Substitutions in a minibinder against proteasome subunit beta

The binder covers a largely helical patch of proteasome subunit beta, where two helices and the loop between them present hydrophobic side chains among many charged and polar ones.

Target sequence: MAAPSRNPIVTGTSVLAIKFDGGVVIAADTLGSYGSLARFRDIRRLVSVGNQTVVGASGDVADFHSMKDTLDELEVENREYDDEHTIKPKAIFSFLTRVLYNRRSRMNPLWNSFVVAGVQDGEPFLGTTDKVGVAFTEDTIATGYGAYIALPLLRNALESNDGPLTRDQAVAEIEKCCKVLFYRDARSLNRYEVAVITAAGVEMFEPKAMETDWSIATMVRGYE

Starting binder, 64 residues: RLKKMSDEELEKKFEELMEELKKAPPSEREKYYIKMFILINRIDNPEAYDKAQDELMKIEEEEQ

The two are predicted to dock like this:
Amino acid sequence: MAAPSRNPIVTGTSVLAIKFDGGVVIAADTLGSYGSLARFRDIRRLVSVGNQTVVGASGDVADFHSMKDTLDELEVENREYDDEHTIKPKAIFSFLTRVLYNRRSRMNPLWNSFVVAGVQDGEPFLGTTDKVGVAFTEDTIATGYGAYIALPLLRNALESNDGPLTRDQAVAEIEKCCKVLFYRDARSLNRYEVAVITAAGVEMFEPKAMETDWSIATMVRGYE
Amino acid sequence: RLKKMSDEELEKKFEELMEELKKAPPSEREKYYIKMFILINRIDNPEAYDKAQDELMKIEEEEQ
């Protein structure tokens, strides 16, 4: 049945993403917060769709799981045609935007911001769409508190580089930003998952903890 | 079924789904939107594609 409340209950925070030459990197920590409580530590917030797209979610975890069920239905329906057609990132972006719009128009919003990362016709695609009707594409995206802390770093990485980033540079920059968020955002967790999308498909890495510098940690008590 | 459907077959299936959607109770309409969305993504003919998109958009607007 429909969710019982229009207020989010368990929420995920920032999703970070950046384009590189031939692909996109997207990351999110695995924290589900209940209010200020770090309640669940293994909530996956990235889901692959059609082997060329990853969707990342901020906001209400239950609403995200409902959307994941819908995305699974898209994949099932697409497979029934048995014609090798794959669902394109731009199509997923449009689909999510329409669902968010329709739910908001019916006074029953999905309480999410989604990041859609993929490769279509050899070109990276990166977009974000949310419950208040904000939808756009960009070379760097960060949701939640990440927009204040991580987005400037992601943009600087692109702007200071001669040409597009390589895959390894993009992954390194995303992991740096995850570490900075862990130190600066009280609603974050030192456990994150990363996905890399290229024309070859989606690489989804197992969640891992960032390396910490214990000498710095013991000198600066409030940076967790 | 080993080969993709022709544009004529896709158009006919789209019309059938449209009629089913109009008769469906509100709780069942999402599955028809999913079916129509996936079907539209297979239309090669640009005129037929644009027509199907316009029809789906009109239905979504009417439901608000």

The binder's second helix supplies most of the starting interface. Its I34, F37 and I38 lie against target L74 and its neighbors, while K35 and R42 pair with target E77 and D83. From the third helix, L56 and E60 reach target R98.

All structures here, and all gains, losses and neutral effects, are computational estimates rather than measurements. Each design is built from and compared with the working design, the best so far.

Design 1. F to Y at position 37 is predicted to destabilize the complex severely. In the binder's second helix, F37 rests on target L74, A91 and F95, a nonpolar patch well suited to a phenyl ring. The tyrosine variant has no reliable pose, so its contacts cannot be read, but the added hydroxyl may be costly to bury there.

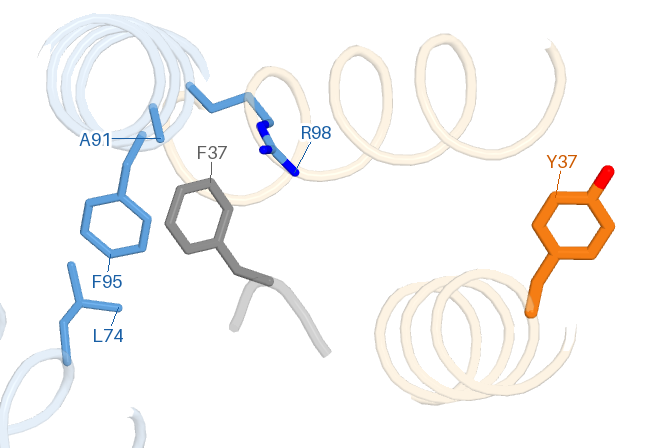
F to Y at position 37, laid onto the earlier pose near target L74, A91, F95 and R98, with the old side chain gray, the new one orange and target residues blue. Throughout, dashed lines are the polar contacts of just the one model drawn; the description keeps to bonds found in a majority of the models.

Design 2. R to Q at position 42 is expected to lower affinity sharply. Binder R42, also in the second helix, hydrogen bonds to the side chain and backbone of target N78, lies against Y81 and H85, and forms a salt bridge with D83. Glutamine is shorter and uncharged, so it probably cannot serve all these partners. No dependable binding arrangement emerges.

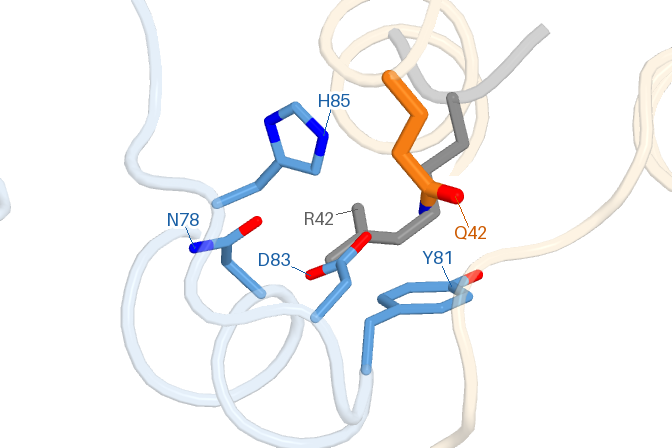
R to Q at position 42, with target N78, Y81, D83 and H85.

Design 3. Against the working design, F to R at position 37 gives weaker predicted binding. Again the model cannot place the binder with confidence. A charged, flexible side chain is presumably a poor substitute for a flat ring on target L74, A91 and F95.

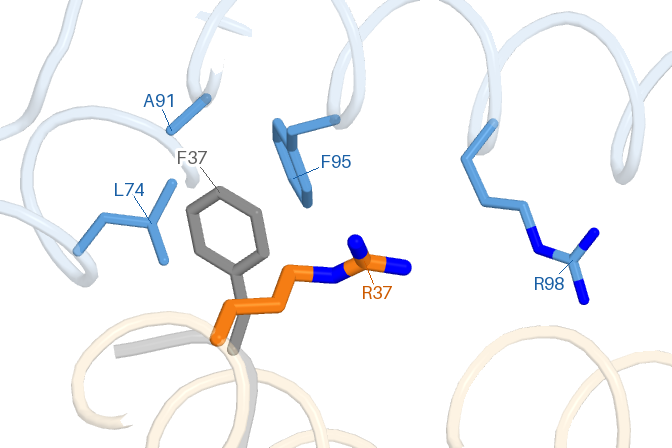
F to R at position 37, with target L74, A91, F95 and R98.

Design 4. The computed outcome of E to H at position 60 is a more stable complex. E60, in the binder's third helix, lies against target R98 and forms a salt bridge with it. Histidine gives up the charge pair but keeps the packing, touches N102, and hydrogen bonds to N102 and the R98 backbone. The binder's ends also engage, L2 with target D83 and E84, and Q64 with S105. Together these contacts appear to outweigh an exposed salt bridge. This becomes the working design.

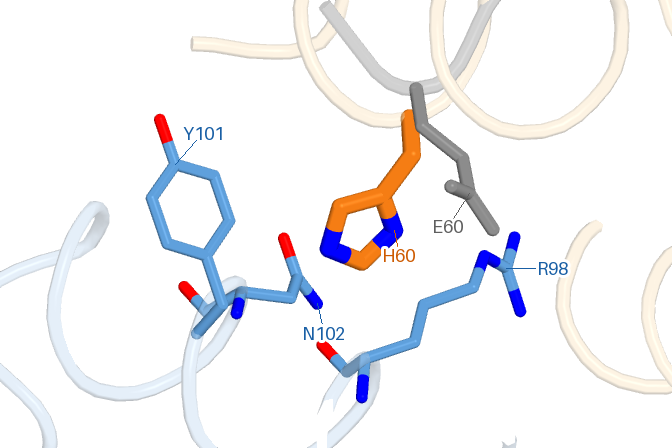
E to H at position 60, with target R98, Y101 and N102.

Design 5. Y to F at position 33 is expected to leave affinity intact. Y33, in the binder's second helix, leans on target R98, whereas phenylalanine makes no lasting contact. Binder E61 meanwhile picks up target Y101. The tyrosine hydroxyl seems dispensable, but with nothing gained overall, Y33 stays.

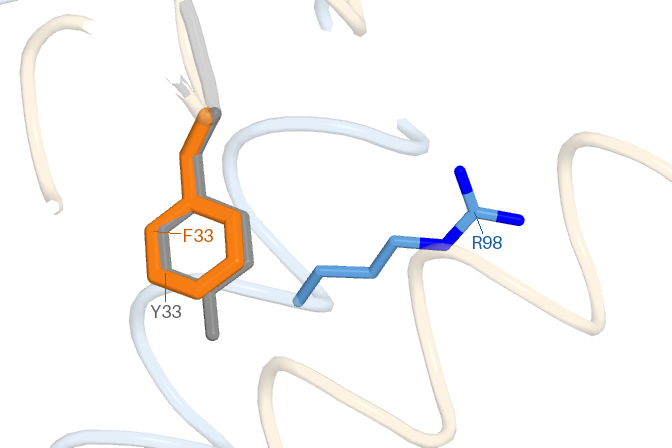
Y to F at position 33, with target R98.

Design 6. Y to F at both positions 33 and 49 is modelled to bind less well than the working design. F33 now packs against target F95 as well as R98, while position 49, in the third helix, has no stable target contact with either ring. Binder Q64 loses target S105. Since the substitution at 33 is neutral alone, the one at 49 or the combination may be responsible, though the contacts offer no clear reason.

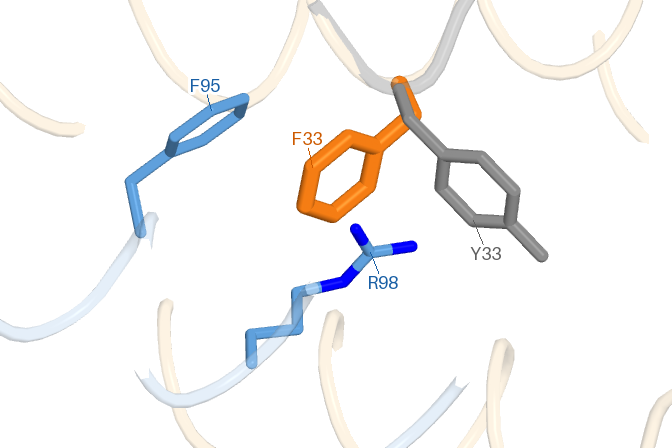
Y to F at position 33, with target F95 and R98.

Design 7. F to Y at position 37, now in a binder carrying H60, is predicted to destabilize the complex. This time there is a pose to inspect: tyrosine keeps target F95 but loses L74 and A91. Binder L2 also lets go of target E84, and Q64 of S105. The hydroxyl may keep the ring from settling as phenylalanine does.

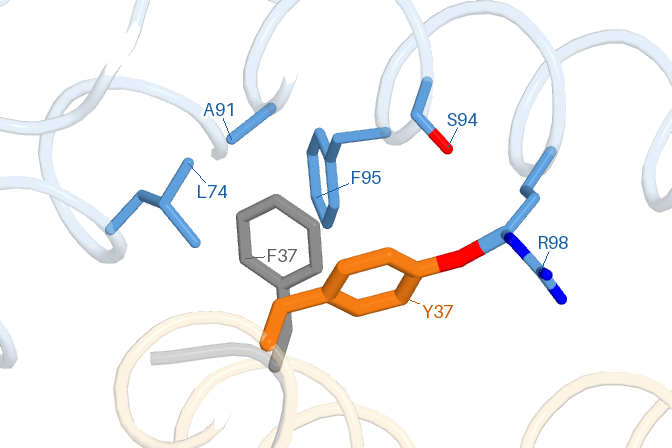
F to Y at position 37, with target L74, A91, S94, F95 and R98.

Design 8. E to Y at position 30, together with K to Q at position 35, is expected to reduce affinity. Both sit in the binder's second helix. Tyrosine removes the like-charge pairing of E30 with target E73 but only grazes that residue. Glutamine gives up the salt bridge and packing that K35 makes with target E77. Losing that attraction plausibly costs more than relieving the repulsion gains, although neither substitution is tested alone.

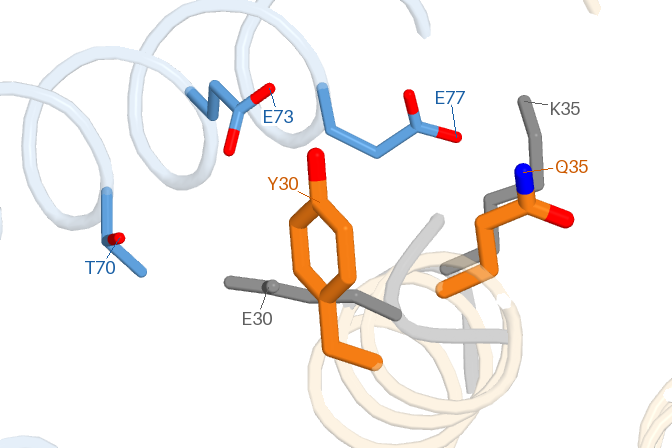
E to Y at position 30 and K to Q at position 35, with target T70, E73 and E77.

Design 9. K to E at position 12 with F to Y at position 37 falls below the working design in predicted binding. Position 12, in the first helix, makes no sustained target contact either way. Y37 hydrogen bonds to the backbone of target A91 and F95, but of the original packing keeps only F95, and binder L2 leaves target D83 and E84. Even with partners for its hydroxyl, tyrosine does not seem to repay the lost nonpolar contact.

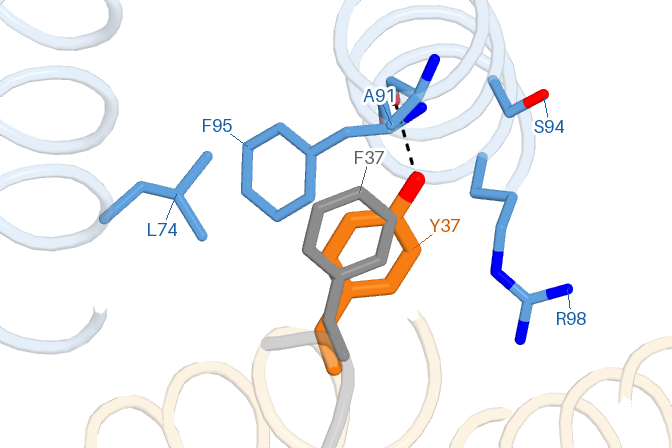
F to Y at position 37, with target L74, A91, S94, F95 and R98.

Design 10. N to D at position 41 leaves the computed stability of the complex about unchanged. N41, in the binder's second helix, hydrogen bonds through its backbone to target H85. Aspartate bonds to H85, packs against I87 and K88, and adds backbone hydrogen bonds and a salt bridge with K88. Binder Q64 loses target S105. The richer network brings no net gain, perhaps because a carboxylate pays to shed its water, and the substitution is set aside.

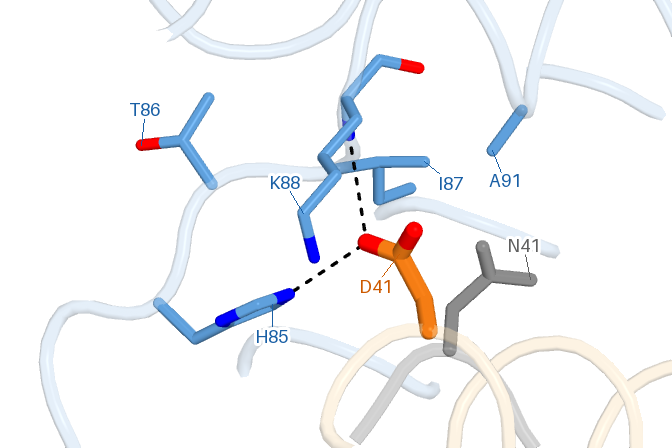
N to D at position 41, with target H85, T86, I87, K88 and A91.

Design 11. P to E at position 46 is expected to preserve affinity. Neither side chain at this third-helix position holds on to the target, which may explain the tolerance. Binder L2 and Q64 lose target E84 and S105 with little effect, suggesting that these terminal contacts are minor. P46 stays.

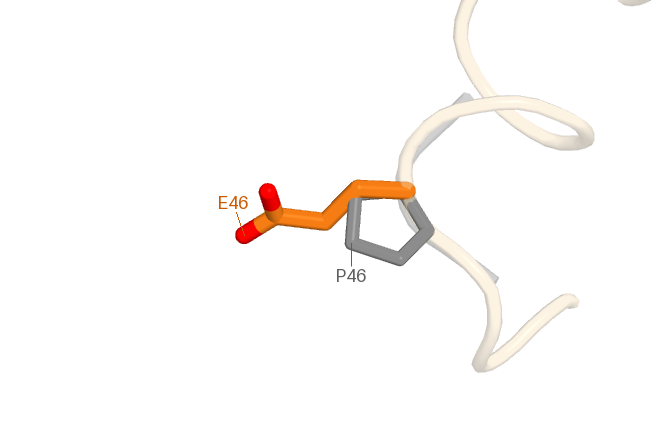
P to E at position 46, with no target residue close enough to be drawn.

Design 12. Relative to the working design, I to P at position 34 is predicted to bind far more weakly. Binder I34 spans target E73, L74 and E77, while proline reaches only L74. Binder L2 also loses target D83. Proline lacks a backbone amide hydrogen, so besides covering less surface it probably distorts the helix that carries most of the interface.

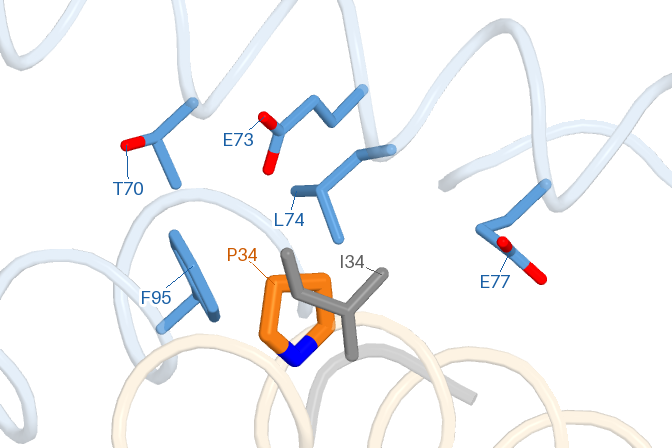
I to P at position 34, with target T70, E73, L74, E77 and F95.

Design 13. Q to M at position 64 has essentially no effect on the modelled stability of the complex. Q64, the binder's last residue, touches target S105, and methionine finds no steady partner. A chain end is probably too mobile for this contact to matter much. Q64 is retained.

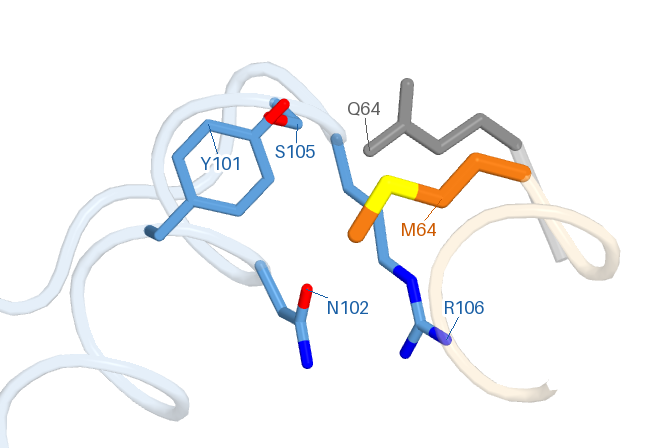
Q to M at position 64, with target Y101, N102, S105 and R106.

Design 14. K to H at position 23, combined with N to D at position 41, is expected to raise affinity. Position 23, in the first helix, has no persistent target contact before or after. D41 makes the network seen in design 10 and also touches target A91. The pose shifts: binder P26 meets target R106, E30 meets V99 and Y33 meets N102, while F37 leaves L74 and L2 leaves D83 and E84. Because D41 alone is neutral, H23 seems to contribute indirectly, by itself or through the pairing. Both substitutions enter the working design.

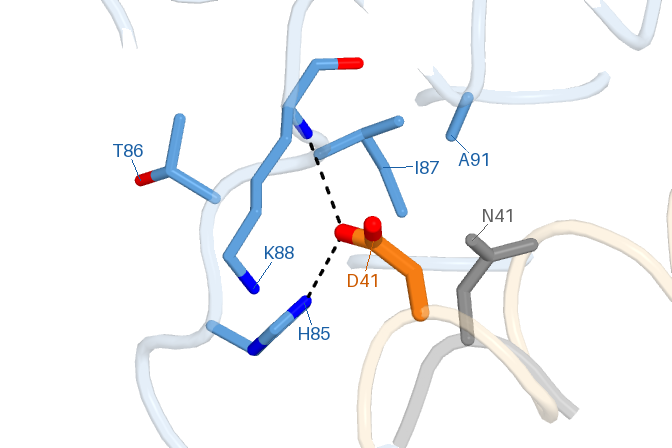
N to D at position 41, with target H85, T86, I87, K88 and A91.

Design 15. M to K at position 57 improves on the working design in predicted binding. M57, in the third helix, packs against target S94 and T97, whereas lysine merely brushes R98. Elsewhere, binder R29 gains target N102 and Y33 gains V99. The local contacts do not explain the result, but releasing the methionine may let the second helix sit more closely. K57 is carried forward.

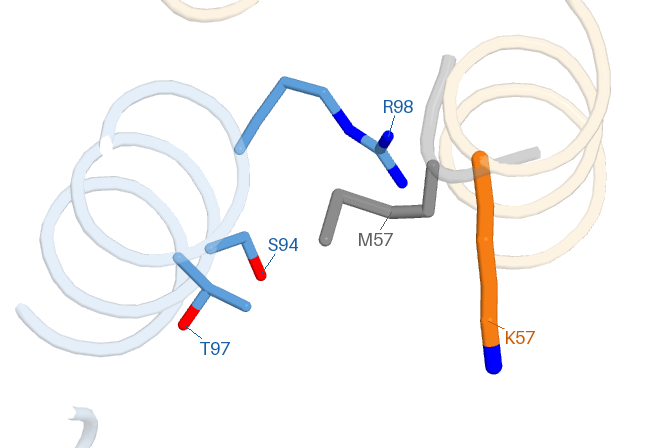
M to K at position 57, with target S94, T97 and R98.

Design 16. Y to F at position 33 with K to R at position 35 is computed to leave the complex about as stable as before. Either ring at 33 covers target F95, R98, V99 and N102, again suggesting that the ring matters more than the hydroxyl. Arginine keeps the positive charge but scarcely reaches target E77, losing the salt bridge. Binder H60 gains packing and a hydrogen bond with target R98, which may compensate, and L2 trades target D82 for Y81. Neither substitution is kept.

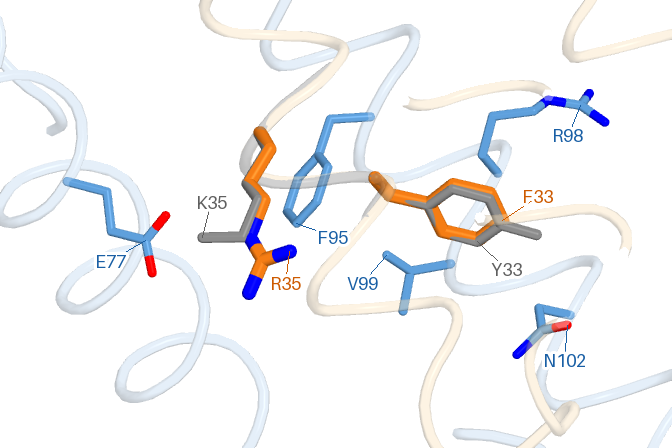
Y to F at position 33 and K to R at position 35, with target E77, F95, R98, V99 and N102.

Design 17. S to E at position 27 plus Y to F at position 49 is expected to leave affinity much as it is. Position 27, in the second helix, only skims target R106, and glutamate forms no salt bridge there. Y49 lies against target K90, and phenylalanine adds A91, while binder D50 pairs with K90. These additions appear too peripheral to help, and the working design stands.

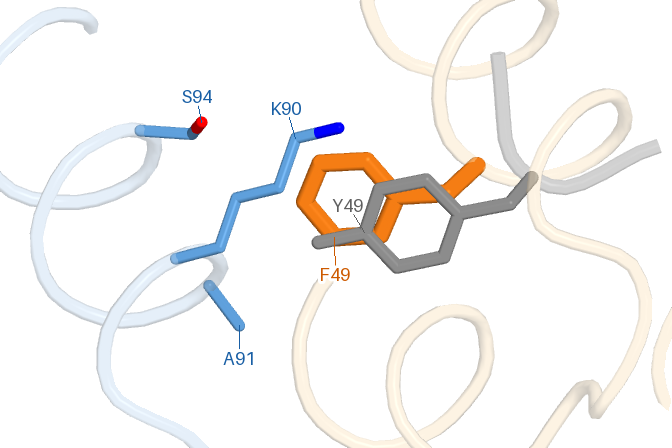
Y to F at position 49, with target K90, A91 and S94.

Design 18. F to Y at position 37, in the shifted pose, is predicted to bind less well than the working design. F37 now lies against target S94, F95 and R98. Tyrosine keeps these contacts and hydrogen bonds to R98, and binder H60 also packs against R98. The contacts do not account for the decline, though a cost of burying the hydroxyl would fit every tyrosine variant here. F37 stays.

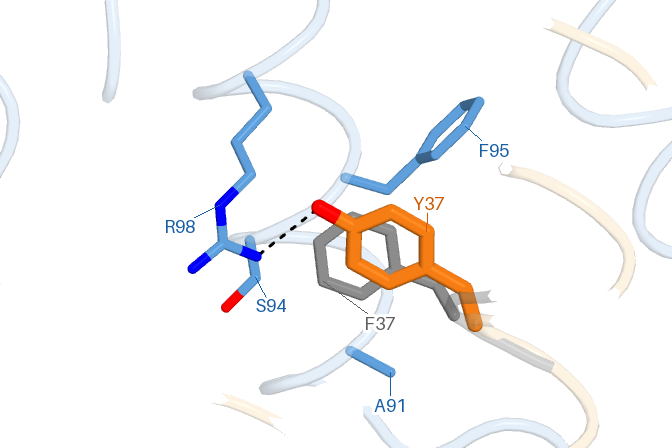
F to Y at position 37, with target A91, S94, F95 and R98.

The best design overall is design 15, which has a confidently modelled interface and is predicted to bind far better than the start. It carries K to H at position 23, N to D at 41, M to K at 57 and E to H at 60.

Final binder: RLKKMSDEELEKKFEELMEELKHAPPSEREKYYIKMFILIDRIDNPEAYDKAQDELKKIHEEEQ

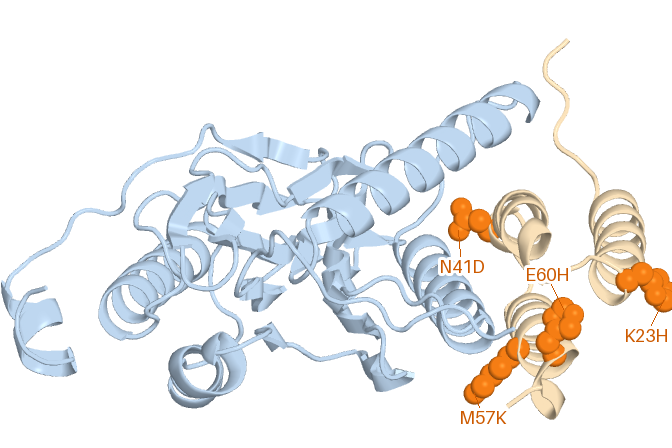
The whole final complex, with the target pale blue, the binder pale orange and the side chains that differ from the start as orange spheres.

For this target, the predictions favor an unbroken second helix with a nonpolar core. Binder position 37 wants phenylalanine against target F95, and position 34 a helix-compatible hydrophobic residue such as isoleucine over L74. An aromatic ring at 33, tyrosine or phenylalanine, covers target F95, R98, V99 and N102. Binder I38 and L39 extend the packing to target Y81, although neither is varied.

Around that core, the predictions favor arginine at 42 for target N78 and D83, and probably a positive residue at 35 near E77. Aspartate at 41 complements target K88, but brings a gain only alongside histidine at 23. Histidine at 60 and lysine at 57 are also favored, though neither holds a steady target contact in the final model. The substitutions to avoid are tyrosine or arginine at 37, glutamine at 42, proline at 34, and tyrosine at 30 paired with glutamine at 35.